# Shaping a minibinder against a SnoaL-like protein

A phenylalanine on a loop marks this site on the target, a SnoaL-like domain-containing protein from Williamsia. Nearby lies a helix carrying methionine, alanines and charged residues. The binder has 75 residues and three helices. Every structure and binding outcome here comes from computation, not measurement.

Target sequence: MHAFRSAVESNKVDDIASLLDEKVTFNSPVAFKSFEGRETVAFVLQTAFETFEDFEYVRELDSPLDGYTGLVFRAKVDGLDIEGCDFIHETPDRLIDEFTVMLRPMKATQAFAEKMGAKLPKK

Starting binder: GYSIHLNIALYFAQRAVDLFRFYQRVARRLGPDSPQAQAILEDFEDAMRRMDNFAREYLDDEEAEEVRRFLRERA

Modelled complex:
């Protein structure tokens, strides 16, 4: 089991910054440009977990030649079913340096984006 | 640099651009009154409303202008 999945399933989301490389990039499913840096990425991910309801990882896929892990999940946002995949790359030191999330379907994804906007601090 | 809220607003803006281009292609092939074209047009209009509401709630004037510029460049 990937360490990130283990942290989430153990309710240790507050500790995920320690799993991230200092220069990690995060590709959000509801933001146009990547987020960069351990502190910013940890905060955005933690906010995402606060936004999802009934979050559950349902599958773990491994790509050892590429250094990637896929984590498929299901959740709800405002009662709407939402599904997604976390694509995670690790450095040789097992720190996450790239994290990409994809979501479906469109209307649930839009609801998620609005909820994220409401929870994230302004400038 | 730009804020996290601007980053999300540009996601809504890009979504609206993509939906309108898709609408144009379907309307050209099946007619603007076809159920398929109308469904996409409704999704486009909803994406625009969500973008406008989000921008008004969370963006300052400079950021809102950036969203408008983004849309103009992709019109």
């Amino acid at each position: 089991m990937h360490a990130f999945r283990s942290a989430v399933e153990s309710n240790k989301v507050d500790d995920i910054a320690s799993l991230l490389d200092e220069k990690v990039t995060f590709n959000s499913p509801v933001a146009f440009k990547s987020f960069e840096g351990r502190e910013t990425v940890a905060f955005v991910l933690q906010t995402a977990f606060e936004t999802f309801e009934d979050f559950e990882y349902v599958r773990e896929l491994d790509s050892p030649l590429d250094g990637y892990t896929g984590l498929v999940f299901r959740a709800k946002v405002d009662g709407l079913d939402i599904e997604g995949c976390d694509f995670i790359h690790e450095t040789p030191d097992r720190l996450i340096d790239e994290f990409t999330v994809m979501l479906r379907p469109m209307k649930a994804t839009q609801a998620f984006a609005e909820k994220m906007g409401a929870k994230l601090p302004k400038k | 640099g730009y804020s996290i809220h601007l980053n999300i607003a540009l996601y809504f803006a890009q979504r609206a651009v993509d939906l309108f281009r898709f609408y144009q292609r379907v309307a050209r092939r099946l007619g603007p009154d076809s159920p398929q074209a109308q469904a996409i047009l409704e999704d486009f209009e909803d994406a625009m409303r969500r973008m406008d509401n989000f921008a008004r709630e969370y963006l300052d004037d400079e950021e809102a202008e950036e969203v408008r510029r983004f849309l103009r460049e992709r019109a």

Each mutant is made from, and compared with, the template, meaning the best design so far.

## 1. Positions 50 and 70

The binder's Arg50 touches the target's Gln110 and forms a salt bridge with Glu114, while its Phe70 rests on the target's Phe32. Does tyrosine in place of Arg50, with asparagine in place of Phe70, enhance binding?

No, predicted binding falls sharply, and no reliable complex emerges. A charge pair and an aromatic contact are removed together, so neither mutation can be blamed alone.

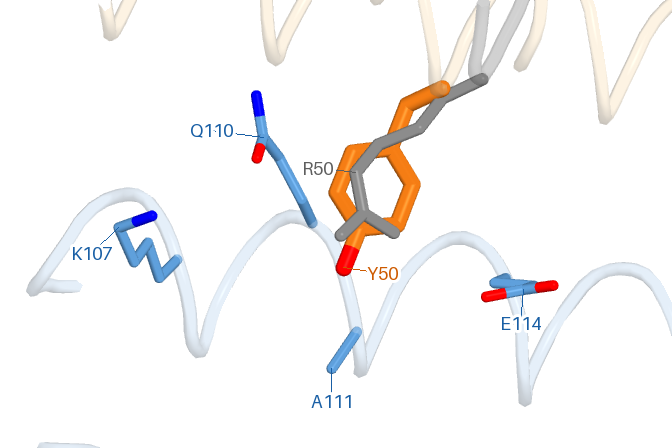
Tyrosine (orange) in place of Arg50 (gray), with target residues Lys107, Gln110 and Glu114 in blue. These views use one predicted model apiece and draw its polar contacts as dashes; the text follows the consensus of the predictions, so the two can differ.

## 2. Position 11

The binder's Tyr11 lies against the target's Val30, Ala31 and Ala113. Can I order leucine in place of Tyr11 without risking binding?

No, expect a large drop. The binder's placement becomes uncertain, perhaps because leucine is too short to span the target's loop and helix.

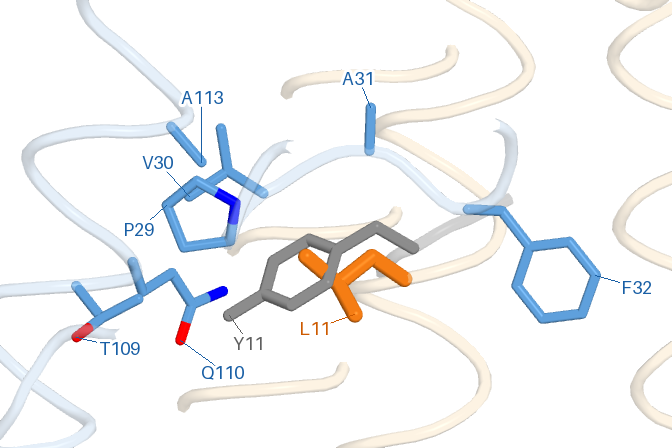
Leucine in place of Tyr11, with target Val30, Ala31 and Ala113.

## 3. Position 5

The binder's His5 hydrogen-bonds to the target backbone at Gly117 and Leu120 and touches Lys122. Is isoleucine in place of His5 worth synthesizing for tighter binding?

No, it is predicted to bind far worse, with no dependable docking. Isoleucine's side chain cannot hydrogen-bond, which may explain the loss.

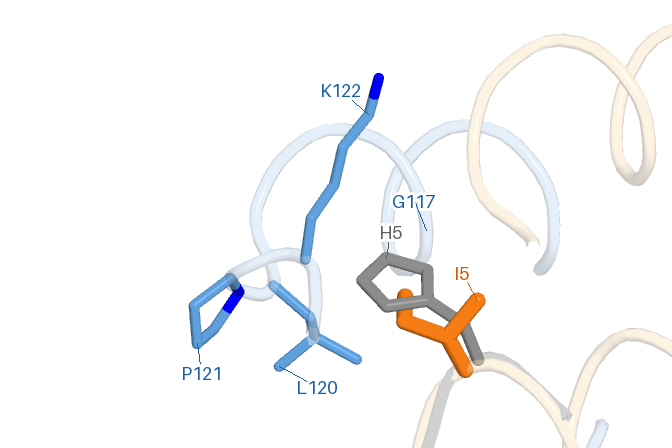
Isoleucine in place of His5, with target Gly117, Leu120 and Lys122.

## 4. Position 54

Phe54, on the binder's second helix, covers the target's Gly117. What does tryptophan in place of Phe54 do to affinity?

It greatly lowers predicted affinity and leaves the arrangement unresolved. Glycine lets a ring approach closely, but the larger indole may not fit.

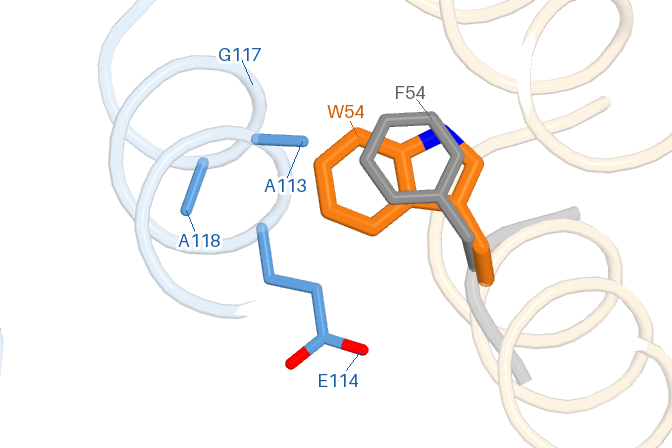
Tryptophan in place of Phe54, with target Glu114, Gly117 and Ala118.

## 5. Position 11

The binder's Tyr11 meets the target's Val30, Ala31 and Ala113. Does tryptophan in place of Tyr11 strengthen binding?

Yes, predicted binding is far stronger, and this mutant becomes the template. Trp11 keeps those partners, adds Met106, Thr109 and Gln110, and touches Pro29, hydrogen-bonding to its backbone. The broad ring probably fills the space between loop and helix better.

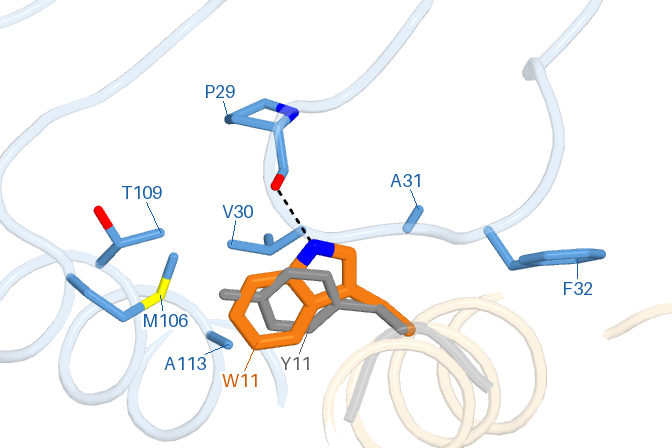
Tryptophan in place of Tyr11, with target Pro29, Val30, Met106 and Ala113.

## 6. Position 14

The binder's Gln14 leans on the target's Phe32. Is there any penalty from methionine in place of Gln14?

None is predicted, and no bonus either, so the template stays. Methionine makes the same contact, suggesting that either flexible side chain serves.

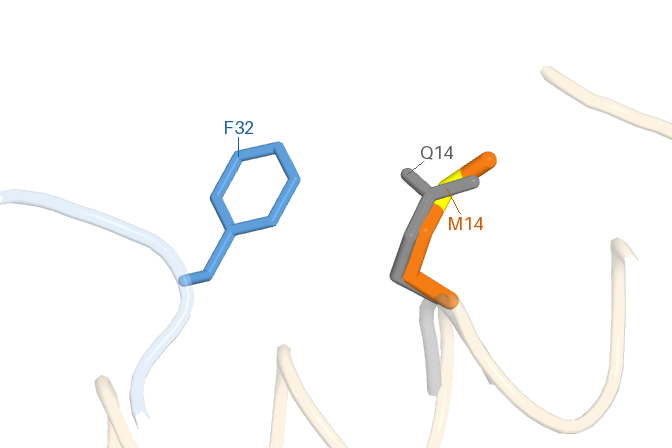
Methionine in place of Gln14, with target Phe32.

## 7. Positions 50 and 58

The binder's Arg50 pairs with the target's Glu114, and its Tyr58 touches Gly117, Ala118 and Lys122. Does histidine in place of Arg50, with methionine in place of Tyr58, enhance binding?

No, it greatly reduces modelled binding. His50 offers Glu114 a hydrogen bond instead of a salt bridge, and Met58 reaches only Ala118. Either loss could be responsible.

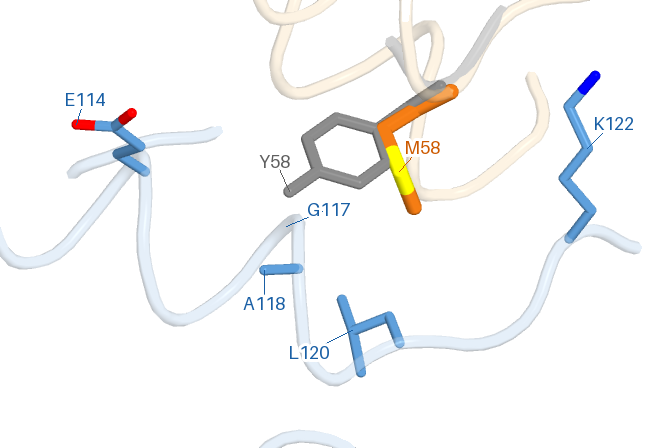
Methionine in place of Tyr58, with target Gly117, Ala118 and Lys122.

## 8. Position 7

The binder's Asn7 hydrogen-bonds to the target backbone at Phe32 and Lys33 and touches Ala31 and Phe35. Can I safely order valine in place of Asn7?

No, binding is expected to drop steeply, and no trustworthy fit is found. Valine lacks the amide that appears to anchor this loop.

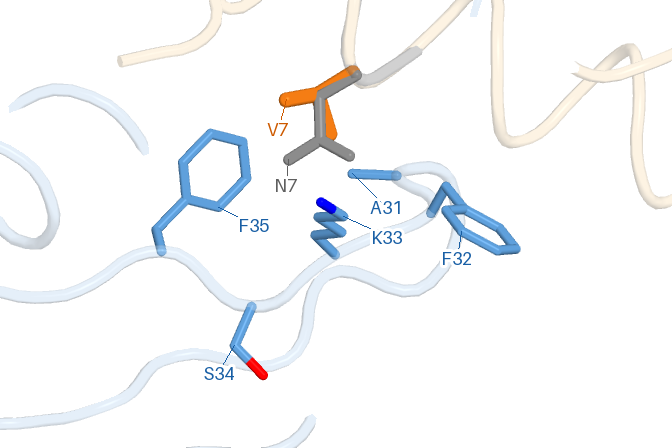
Valine in place of Asn7, laid onto the template's pose, with target Ala31 through Phe35.

## 9. Position 7

The template's Asn7 still contacts that loop backbone. Is leucine in place of Asn7 worth making?

No, its predicted binding is far worse. Leucine touches the target's Ala31 and Lys33, but the hydrogen bonds vanish. Similar size apparently cannot replace the amide.

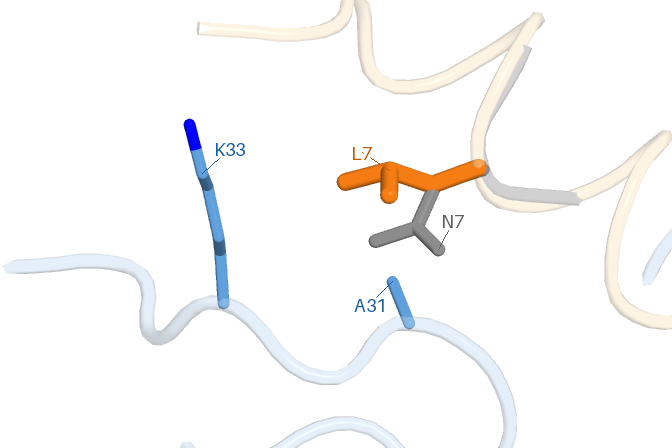
Leucine in place of Asn7, the old binder laid onto the new pose, with target Ala31 and Lys33.

## 10. Position 7

The binder's Asn7 reaches the target's Phe32 and Lys33 with a short, neutral side chain. What does lysine in place of Asn7 do to affinity?

Computed affinity falls sharply, without a convincing complex. Lysine can donate hydrogen bonds, but probably lacks the required geometry.

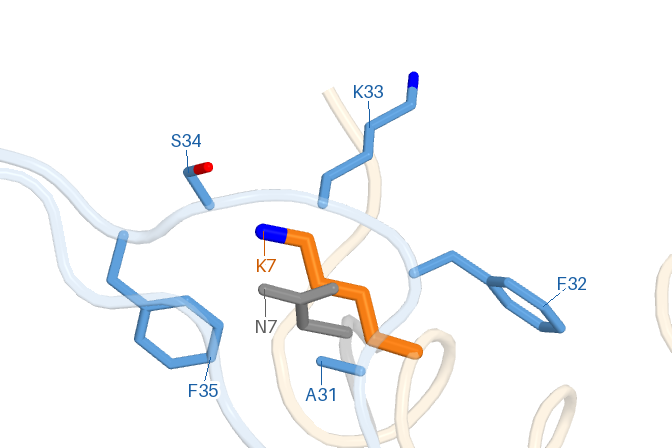
Lysine in place of Asn7, with target Ala31 through Phe35.

## 11. Position 15

The binder's Arg15 touches the target's Met106 and hydrogen-bonds to Gln110. Does leucine in place of Arg15 strengthen binding?

Yes, predicted binding improves, making this the template. Leucine touches both residues without the hydrogen bond. The binder's Leu19 and Asp43 now contact Met106, and Asp43 pairs with Lys107. A nonpolar neighbor probably suits the methionine better.

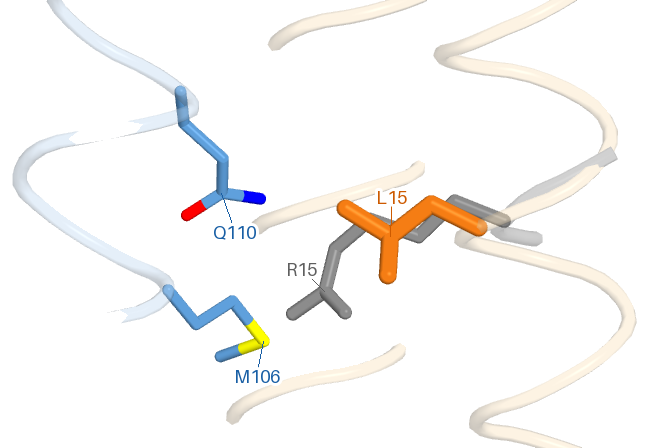
Leucine in place of Arg15, with target Met106 and Gln110.

## 12. Position 70

From the binder's third helix, Phe70 meets the target's Phe32. Does valine in place of Phe70 carry a penalty?

Yes, a large one is predicted. Valine makes no consistent target contact. Like asparagine earlier, it is probably too short to replace the ring.

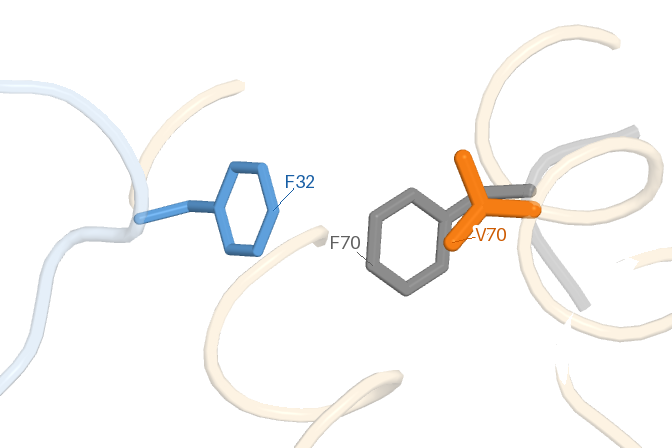
Valine in place of Phe70, with target Phe32.

## 13. Positions 10 and 46

The binder's Leu10 touches the target's Phe32, and its Asp46 pairs with Lys107. Does glutamine in place of Leu10, with asparagine in place of Asp46, enhance binding?

No, modelled binding is much reduced. Gln10 still meets Phe32 but is more polar, while Asn46 loses the salt bridge and only grazes Gln110. Their separate effects are unknown.

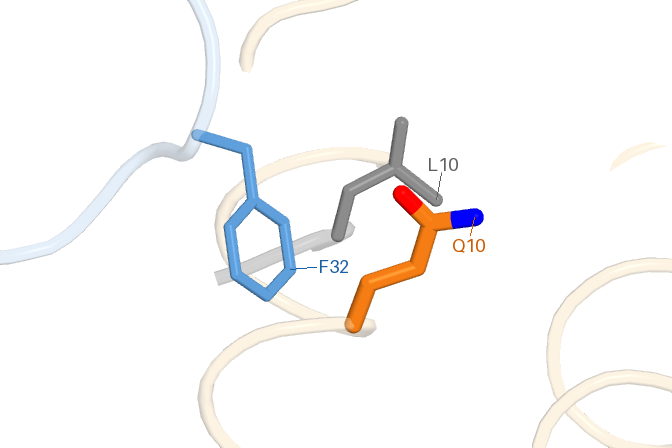
Glutamine in place of Leu10, with target Phe32.

## 14. Positions 12 and 57

The binder's Phe12 touches the target's Gln110 and Ala113, and Glu57 shares a hydrogen bond involving backbone with the target's Lys122. Can I order glutamate in place of Phe12, with aspartate in place of Glu57, without losing binding?

No, binding is predicted to drop. Asp57 keeps its bond, while Glu12 sits near the target's Glu114. Repulsion and lost ring contacts are plausible causes, though neither mutation is tested alone.

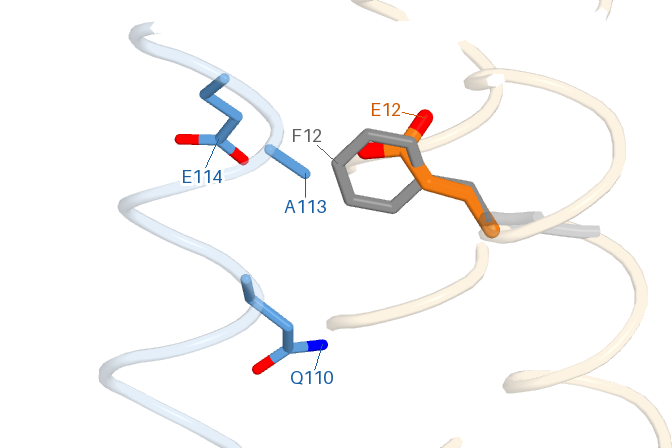
Glutamate in place of Phe12, with target Gln110, Ala113 and Glu114.

## 15. Position 15

The binder's Leu15 rests against the target's Met106 and Gln110. Is valine in place of Leu15 worth synthesizing?

No, it is expected to bind worse. Valine scarcely reaches either residue, suggesting that length matters alongside nonpolar character.

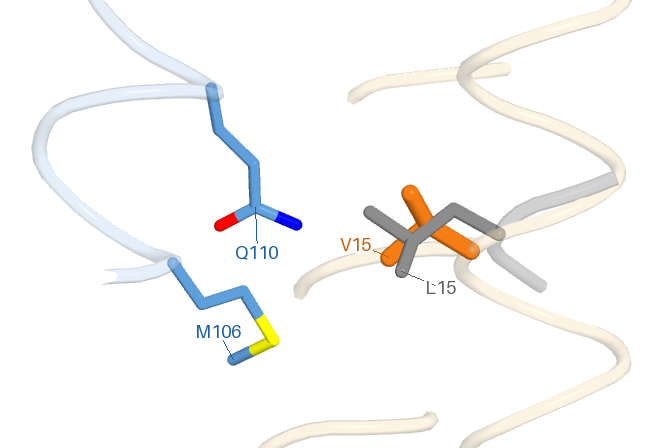
Valine in place of Leu15, with target Met106 and Gln110.

## 16. Position 11

The binder's Trp11 spans the target's loop at Pro29 and helix at Ala113. What does glycine in place of Trp11 do to affinity?

It lowers predicted affinity greatly. Glycine merely brushes Val30 and Phe32, presumably leaving the ring's space empty, and may also destabilize the binder's helix.

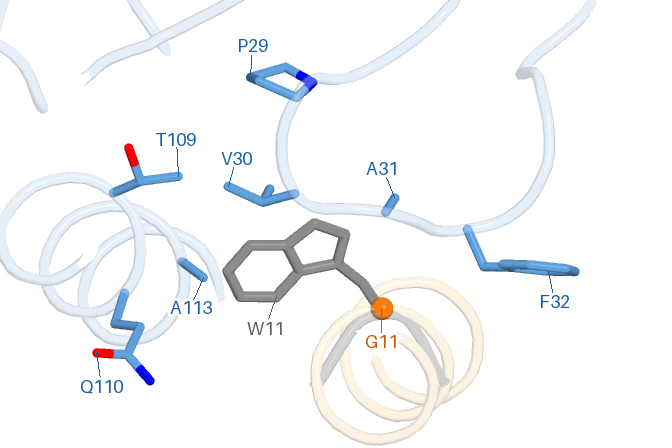
Glycine in place of Trp11, with target Pro29, Val30, Phe32 and Ala113.

## 17. Positions 2 and 57

The binder's Tyr2 touches the target's Lys33, and its Glu57 hydrogen-bonds with Lys122. Does isoleucine in place of Tyr2, with serine in place of Glu57, strengthen binding?

Yes, computed binding strengthens, and both mutations are kept. Ile2 still touches Lys33, Ser57 hardly meets Lys122, and the binder's Phe12 gains contact with Glu114. These contacts do not clearly explain the gain, and neither mutation can be credited alone.

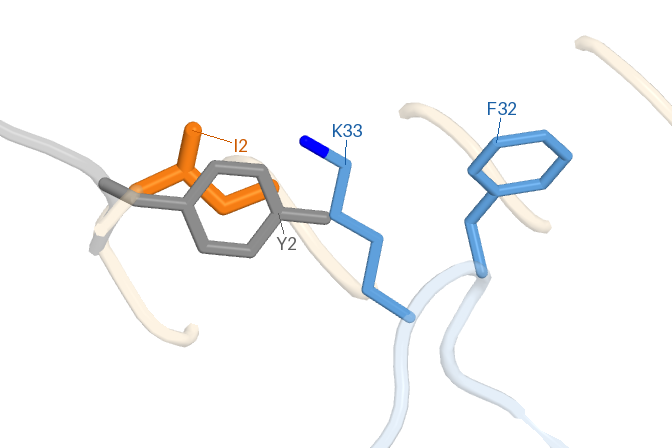
Isoleucine in place of Tyr2, with target Phe32 and Lys33.

## What does this target want?

The best design carries Ile2, Trp11, Leu15 and Ser57. Its interface is confidently modelled, and its predicted binding is far better than the starting binder's.

Final binder: GISIHLNIALWFAQLAVDLFRFYQRVARRLGPDSPQAQAILEDFEDAMRRMDNFARSYLDDEEAEEVRRFLRERA

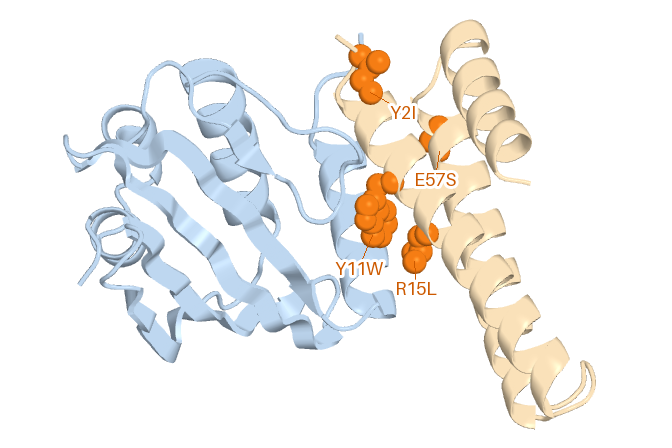
The final complex, with the target pale blue, the binder pale orange and changed side chains as orange spheres.

On the binder's first helix, the predictions favor tryptophan at 11 to bridge the target's loop and helix, and leucine at 15 against Met106. They favor keeping Asn7 and His5, which hydrogen-bond to the target backbone. Elsewhere, they favor the binder's Phe70 against the target's Phe32 and its Phe54 over Gly117. Position 14 accepts glutamine or methionine.

Paired mutations tentatively support keeping the binder's Leu10, Phe12 and Tyr58, along with the salt bridges from Asp46 to the target's Lys107 and from Arg50 to its Glu114.

The predictions argue against shrinking binder residues 11, 15 or 70, enlarging 54, or giving up the hydrogen bonds at 5 and 7, and less firmly against placing an acid beside the target's Glu114.